A minibinder against SufU, round by round

The surface this binder covers on SufU, a zinc-dependent sulfurtransferase from Bacillota, combines helices, strands and loops, with hydrophobic patches beside charged side chains. The binder has 94 residues and meets it with helices 1 and 3. All structures and outcomes here are computed, and none has been tested in the laboratory.

Target sequence: MELDKLYTDLILQYNKDMTNKREISCPALSEQGHNASCGDDITLQIKLKKGVIEDMAYTGIGCAISQASTAMMIELLAGRTVEDALRLVHLFRDMILGKVTDEKQLEELEAAVALKNISKLPVRVKCAVLGWHTLEVALEKELEKQKAKA

Starting binder: SAEELFEGAEEAERDFLEMLRMARDFLREIRREDPEIGEEVREYLRELLREYFEFLRAFEEAEEDPTEENFEEVQAAIIDFNNTFFRLWLRKMQ

The predicted pose of the binder on its target:
């Protein structure tokens, strides 16, 4: 199928894209994400400015699924507000878990929609969500920290 | 922690057995429809089996001698199996 080939090509392209696999100087947030059963161990770094994700990158090791997914995440979410990024993290998780399947609802995920068929491979769902979950943890910690200052 | 790494490796072992079952099911399905693709899938299955046994050896060694180096070998073996299986899965989705 032409669409399946497009998704496969996108996944392979993002798996090879090292643009976002780098360190950020003086990041506002740094969060480790790991999953021993997948062999994944990453550190996500985020630079925030006035509630916007100014820059985001990761280092570490992982399987092909987790690295492609994390690259797609960074491309989608860099430049967005923290709140919009969290909304899209939840949409991505729902897609991967098979809870949302409607193509119109999923269009907001851009290239990351190429991973939607991971819902048919439940043993590897956790590889696909690792980077997105790591970001969620980091951003929720930051939101709680800002509530305490208010 | 060493406990966390052992628990992860045990989970990986269970996952790999399920993934091997999926690869075998795919081979049985596709070899009737397209024998040339069936032979390609059989080669993936042979590689997965080799990687599964290498994972088991690495895991046993880490259980006997839990050094950082031995856990790194378990992690590498897990990644190798996952990557080979993912290539097979992408082939199936085409």
């Amino acid at each position: 199928m032409e669409l399946d080939k497009l998704y496969t090509d996108l996944i392979l392209q993002y798996n090879k894209d090292m643009t976002n696999k780098r360190e950020i100087s003086c990041p506002a947030l740094s969060e480790q994400g790991h999953n021993a059963s997948c062999g994944d161990d990453i550190t996500l770094q985020i630079k925030l400015k006035k509630g916007v994700i100014e820059d985001m990158a990761y280092t570490g090791i992982g399987c092909a699924i987790s690295q492609a997914s994390t690259a797609m995440m960074i491309e989608l979410l860099a430049g967005r507000t923290v709140e919009d990024a969290l909304r899209l993290v939840h949409l991505f998780r729902d897609m991967i878990l098979g809870k949302v399947t409607d193509e119109k609802q999923l269009e907001e995920l851009e290239a990351a929609v190429a991973l939607k068929n991971i819902s048919k491979l439940p043993v590897r769902v956790k590889c696909a969500v690792l980077g997105w979950h790591t970001l969620e943890v980091a951003l929720e910690k930051e939101l709680e920290k800002q509530k305490a200052k208010a | 922690s060493a406990e966390e790494l052992f628990e992860g490796a045990e989970e990986a072992e269970r996952d790999f057995l399920e993934m091997l079952r999926m690869a075998r099911d795919f081979l049985r399905e596709i070899r009737r429809e397209d024998p040339e693709i069936g032979e390609e899938v059989r080669e993936y299955l042979r590689e997965l089996l080799r990687e599964y046994f290498e994972f088991l050896r690495a895991f046993e060694e880490a259980e006997e001698d839990p050094t950082e180096e031995n856990f790194e070998e378990v992690q590498a073996a897990i990644i190798d199996f996952n990557n080979t299986f993912f290539r097979l899965w992408l082939r199936k989705m085409q």

Each round makes substitutions in the binder and compares the result with the current lead, initially the starting design.

Q: Round 1 puts lysine in place of Glu11, tyrosine in place of Phe16 and leucine in place of Phe86. On the target, Glu11 touches Ser37 and pairs with Lys126, Phe16 grazes Arg124, and Phe86 packs against Ile11, Ala64 and Ile65. What happens?

A: The set is disfavored by the calculation and yields no reliable binding mode. Charge repulsion and reduced hydrophobic packing are both plausible causes.

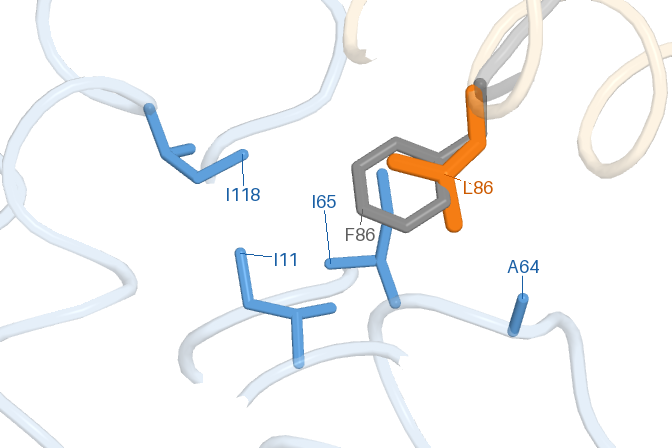
Leucine in place of Phe86, overlaid on the earlier pose near target Ile11, Ala64 and Ile65, with the old side chain gray, the new orange and target residues blue. These views use one predicted model apiece and draw its polar contacts as dashes; some don't hold up in repeat predictions, and the text doesn't count them.

Q: Round 2 tries asparagine in place of Gly8, which brushes target Ala36 and Ser37, and lysine in place of Gln94, which brushes target Met1 and Thr8. How does it fare?

A: The predicted effect is negative, and the binder's placement becomes uncertain. Such light contacts do not explain why.

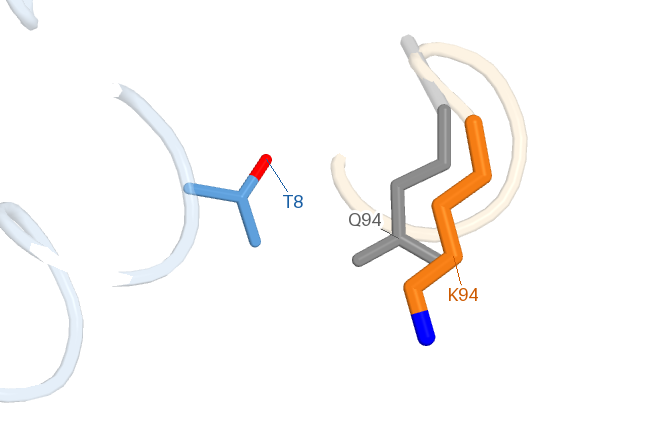
Lysine in place of Gln94, overlaid on the earlier pose near target Thr8.

Q: In helix 3, Asn82 hydrogen-bonds to the target's Arg124 and Cys38 backbone. What does aspartate in place of Asn82 do in round 3?

A: It is predicted to be neutral, so Asn82 stays. Aspartate forms a salt bridge with Arg124 but gives up the backbone bond, possibly an even trade.

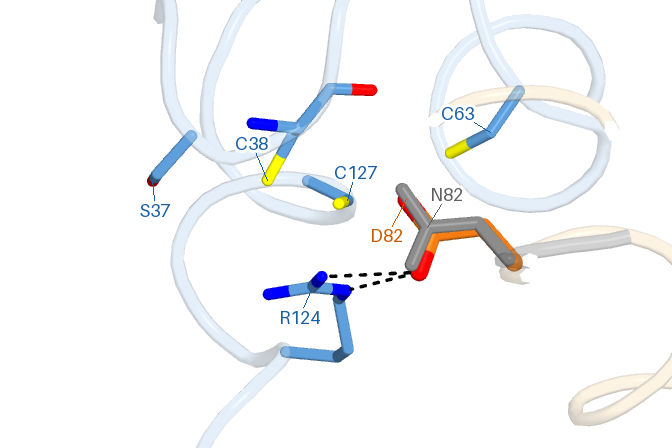
Aspartate in place of Asn82, with target Cys38 and Arg124.

Q: Round 4 brings tyrosine in place of Ala9, glutamate in place of Leu49 and arginine in place of Gln75. Of these, only Gln75 has steady contacts, packing on target Gly39 and Ile61 and hydrogen-bonding to the Gly39 backbone. What follows?

A: The set is strongly favored by the calculation and becomes the current lead. Arg75 keeps the packing and adds a salt bridge to target Asp41, Tyr9 grazes target Ala36, and Glu49 makes no lasting contact. The charge pair is an attractive explanation, but it is never tested alone.

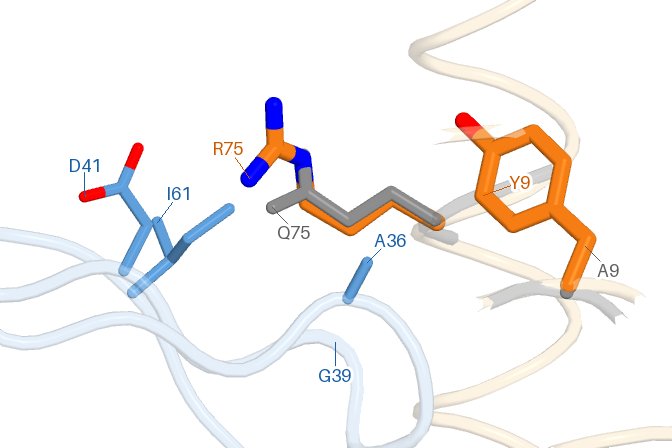
Arginine in place of Gln75 and tyrosine in place of Ala9, with target Ala36, Gly39, Asp41 and Ile61.

Q: Early in helix 1, Glu4 now only skims target Ala36. What comes of lysine in place of Glu4 in round 5?

A: The predicted effect is negligible, and Glu4 remains. Lysine makes no steady contact, so charge probably matters little at this edge.

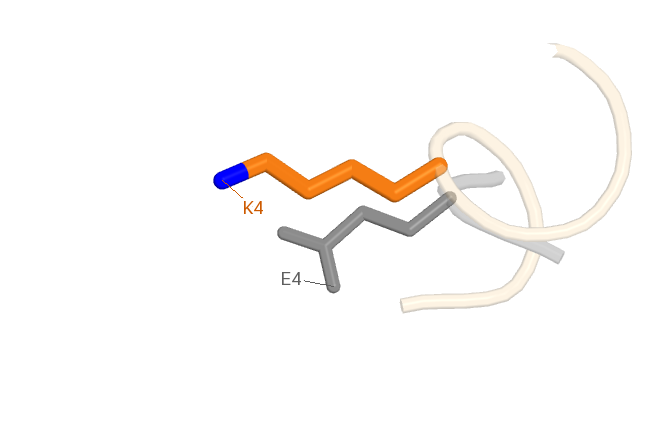
Lysine in place of Glu4, with no target residue close enough to draw.

Q: Round 6 places phenylalanine in place of Arg87, a helix 3 residue without steady target contact. What is the result?

A: The substitution is predicted to be beneficial and joins the current lead. Phe87 packs against target Leu12, and its ring likely covers hydrophobic surface that the charged arginine left unused.

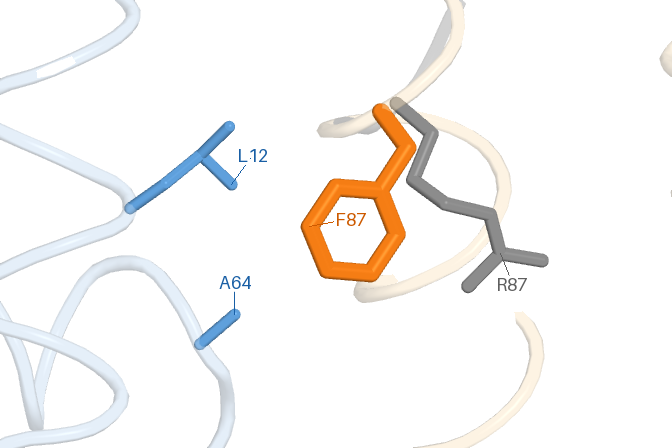
Phenylalanine in place of Arg87, with target Leu12 and Ala64.

Q: One helical turn earlier, Asn83 hydrogen-bonds to the backbone of target Ala64. How does methionine in place of Asn83 fare in round 7?

A: The predicted effect is strongly negative. Methionine packs on Ala64 without the hydrogen bond, while binder Phe87 loses target Leu12 and binder Trp89 trades target Asn117 for Ile11. The asparagine probably both satisfies a backbone polar group and positions the helix.

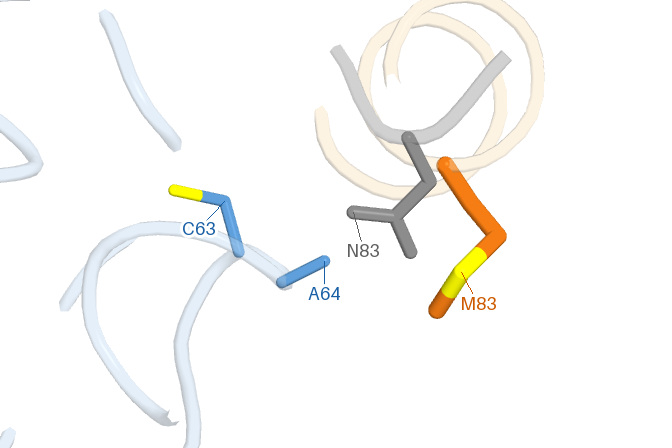
Methionine in place of Asn83, with target Cys63 and Ala64.

Q: Round 8 combines threonine in place of Ala12, which rests on target Ser37, with arginine in place of Phe86, which rests on target Ile11 and Ile65. What is predicted?

A: The pair is heavily disfavored, with no dependable pose. Burying a charge among isoleucines is likely costly, though threonine could also crowd Ser37.

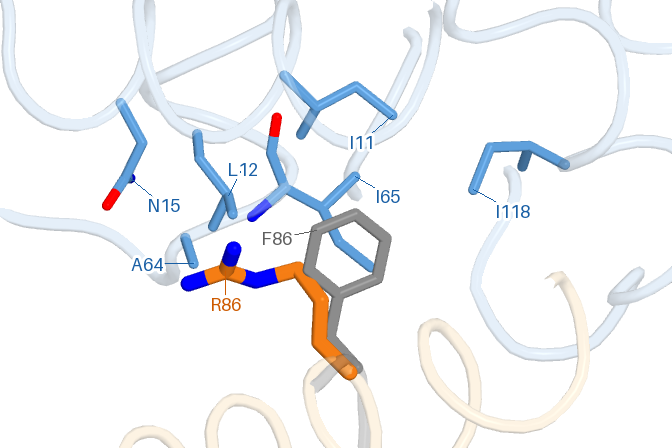
Arginine in place of Phe86, overlaid on the earlier pose near target Ile11 and Ile65.

Q: Round 9 has serine in place of Glu11, the partner of target Ser37 and Lys126, and methionine in place of Phe16, which skims target Arg124. How do they do?

A: Together they are predicted to be deleterious. Ser11 hardly reaches either partner, and Met16 has no steady contact. The lost salt bridge may be responsible, but the substitutions cannot be separated.

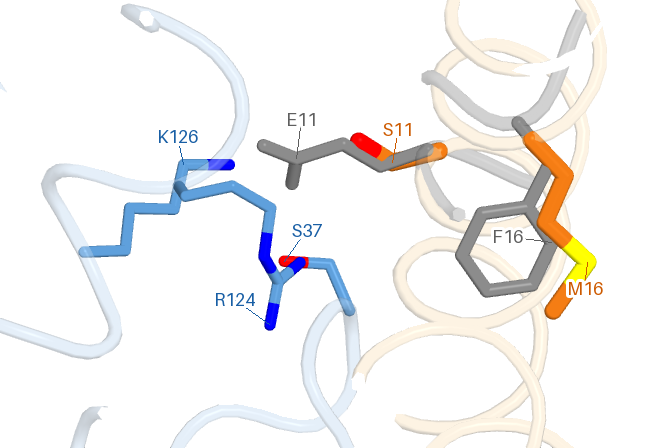
Serine in place of Glu11 and methionine in place of Phe16, with target Ser37, Arg124 and Lys126.

Q: Round 10 uses valine in place of Tyr9, glycine in place of Glu72 and lysine in place of Arg75. Tyr9 grazes target Ala36, Glu72 has no steady partner, and Arg75 engages target Gly39, Asp41 and Ile61. What results?

A: The calculation strongly disfavors the set. Lys75 keeps the Asp41 salt bridge and Ile61 packing but loses Gly39, including a backbone hydrogen bond, and neither Val9 nor Gly72 holds a contact. A positive charge at 75 may not suffice, or glycine may loosen helix 3.

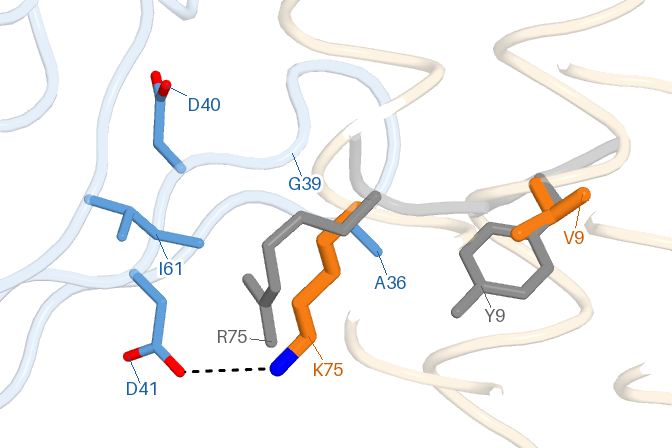
Lysine in place of Arg75 and valine in place of Tyr9, with target Ala36, Gly39, Asp41 and Ile61.

Q: In helix 3, Ile78 packs against target Cys38. What about leucine in place of Ile78 in round 11?

A: It is predicted to be neutral and is not carried forward. Leucine also reaches target Ser37 and Gly39, but touching more residues need not improve the fit.

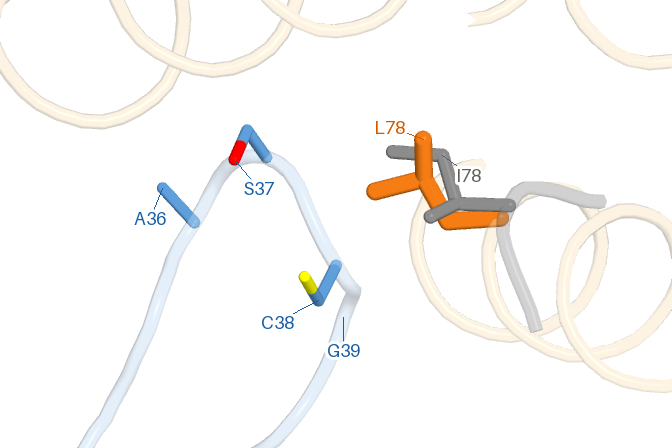
Leucine in place of Ile78, with target Ser37, Cys38 and Gly39.

Q: Round 12 tests tyrosine in place of Leu90, which lies against target Thr8, Ile11 and Leu12 near the end of helix 3. What happens?

A: The predicted effect is negative. Tyrosine gains a hydrogen bond to target Asp9 but leaves Ile11. Binder Met22 loses target Leu121, and binder Met93 moves from target Asn117 to Asp4, suggesting that the larger ring shifts the binder.

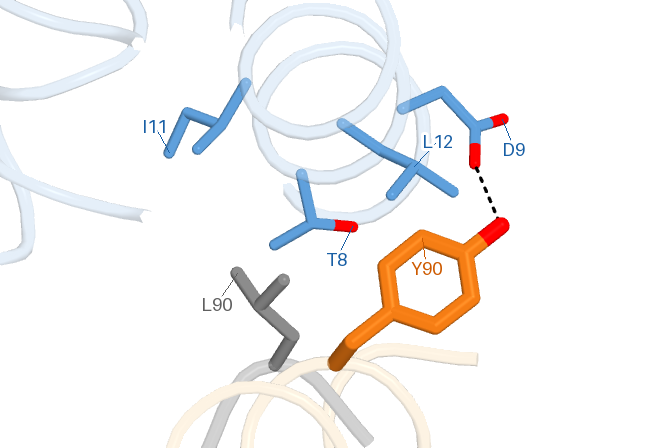
Tyrosine in place of Leu90, with target Thr8, Asp9, Ile11 and Leu12.

Q: Round 13 introduces glutamate in place of Leu17 in helix 1 and aspartate in place of Glu72 in helix 3. Neither old residue touches the target steadily. What is the outcome?

A: The pair is favored by the calculation and enters the current lead. The new residues also lack steady contacts, so the interface offers no explanation.

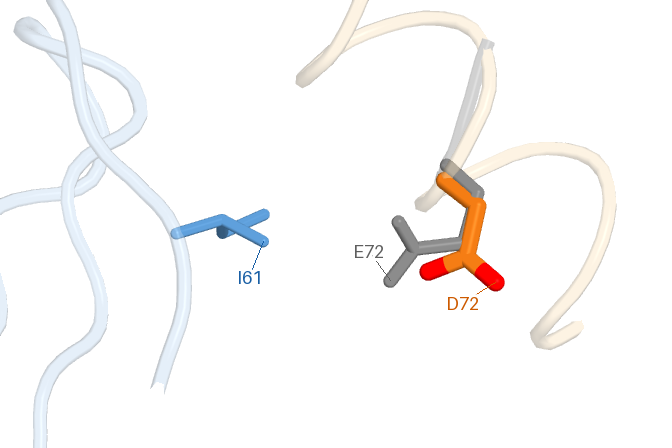
Aspartate in place of Glu72, with target Ile61.

Q: Round 14 takes phenylalanine in place of Tyr9, threonine in place of Glu11 and leucine in place of Asn83. On the target, the old residues respectively graze Ala36, engage Ser37 and Lys126, and bond to the Ala64 backbone. What follows?

A: The set is predicted to be highly deleterious, and no trustworthy pose emerges. Threonine cannot form the salt bridge, nor leucine the hydrogen bond. That fits rounds 7 and 9 without singling out a cause.

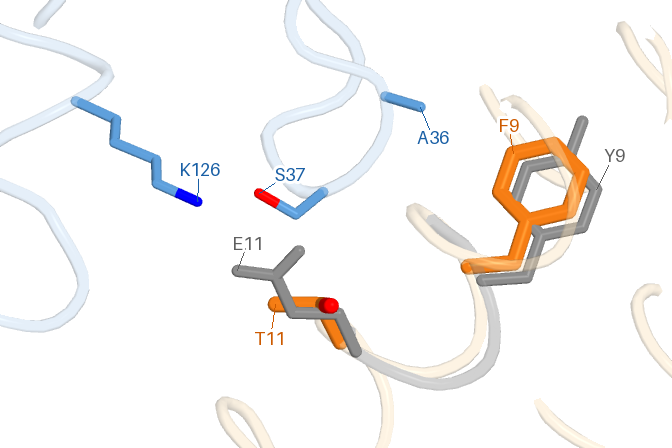
Threonine in place of Glu11 and phenylalanine in place of Tyr9, with target Ala36, Ser37 and Lys126.

Q: Round 15 joins phenylalanine in place of Tyr9, methionine in place of Ile78 and leucine in place of Phe86. Their respective target neighbors are Ala36, lightly touched, Cys38, and the Ile11 and Ile65 patch. How does this fare?

A: The calculation disfavors it. Phe9 still grazes Ala36, Met78 spreads over target Ser37 to Gly39, and Leu86 touches target Ala64 and Ile65 but misses Ile11. Binder Asp15 also loses a salt bridge to target Lys126. Leucine may underfill the patch, though other causes remain possible.

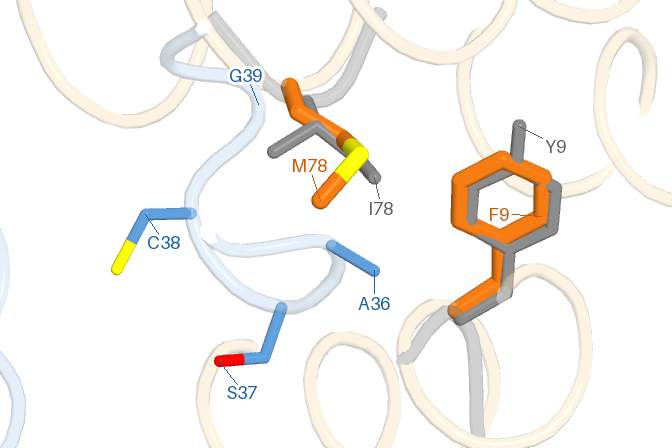
Methionine in place of Ile78 and phenylalanine in place of Tyr9, with target Ala36, Ser37, Cys38 and Gly39.

Q: Round 16 puts tyrosine in place of Met19, isoleucine in place of Arg75 and tryptophan in place of Ile78. Met19 packs on target Val123 and Arg124, Arg75 meets target Gly39, Asp41 and Ile61, and Ile78 covers target Cys38. What is predicted?

A: The predicted effect is sharply negative, leaving the pose unresolved. Isoleucine cannot pair with Asp41, and either new ring might crowd the interface.

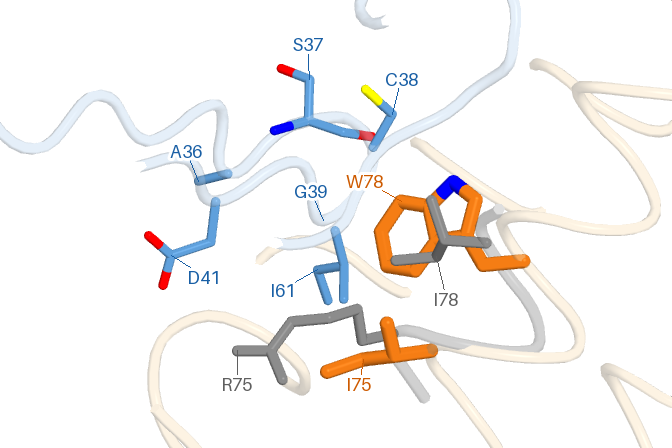
Tryptophan in place of Ile78 and isoleucine in place of Arg75, with target Cys38, Gly39, Asp41 and Ile61.

Q: Round 17 pairs phenylalanine in place of Tyr9, which brushes target Ala36, with arginine in place of Phe87, which packs on target Leu12. What results?

A: The pair is predicted to be deleterious. Phe9 settles against Ala36, but Arg87 holds no contact. Since this reverses round 6, uncovering Leu12 is the likelier cause.

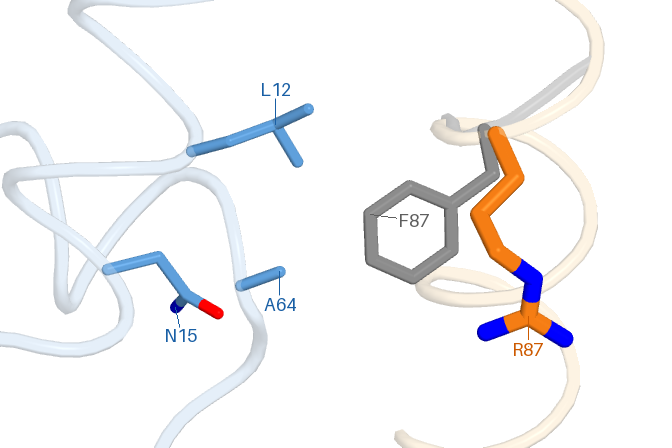
Arginine in place of Phe87, with target Leu12, Asn15 and Ala64.

Q: Round 18 tries arginine in place of Asp72 and alanine in place of Leu88, both helix 3 positions without steady target contacts. How do they do?

A: The predicted effect is positive, and both are kept. Neither gains a partner, but binder Phe87 reaches target Ala64, and binder Gln94 and the Leu90 backbone hydrogen-bond to target Thr8, while binder Met93 loses target Asn117. The helix may sit differently, for reasons the contacts leave open.

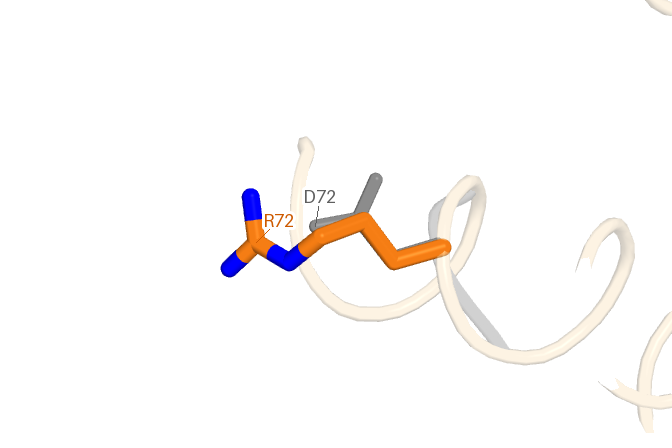
Arginine in place of Asp72, with no target residue close enough to draw.

The round 18 design is the best overall, strongly favored over the start and with a confidently predicted interface. It carries Tyr9, Glu17, Glu49, Arg72, Arg75, Phe87 and Ala88.

Final binder: SAEELFEGYEEAERDFEEMLRMARDFLREIRREDPEIGEEVREYLRELEREYFEFLRAFEEAEEDPTEENFREVRAAIIDFNNTFFFAWLRKMQ

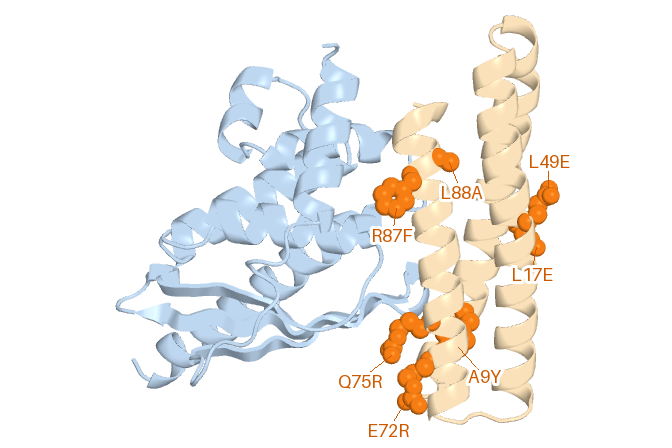
The final complex, with the target pale blue, the binder pale orange and side chains that differ from the start as orange spheres.

On this target, the predictions favor hydrophobic packing along binder helix 3. Phe86 covers target Ile11, Ile65 and Ile118, Phe87 covers target Leu12 and Ala64, and Leu90 meets target Thr8 and Ile11. Isoleucine or leucine suits position 78, over target Cys38. Binder Glu18, Met19, Met22, Ile79, Phe85 and Trp89 also pack at the interface, though none is tested alone.

Among polar contacts, the predictions favor binder Asn83 against the target's Ala64 backbone, and accept asparagine or aspartate at 82 beside target Arg124. The best design also sets binder Arg75 against target Asp41, Glu11 against target Lys126, and Asp15 against target Arg124 and Lys126.

The clearest things to avoid are methionine at 83, tyrosine at 90 and arginine at 87. Replacing Glu11, Arg75 or Phe86 is also disfavored, though only ever in combination with other substitutions. Extra contacts alone do not ensure a predicted gain, especially when they displace existing ones.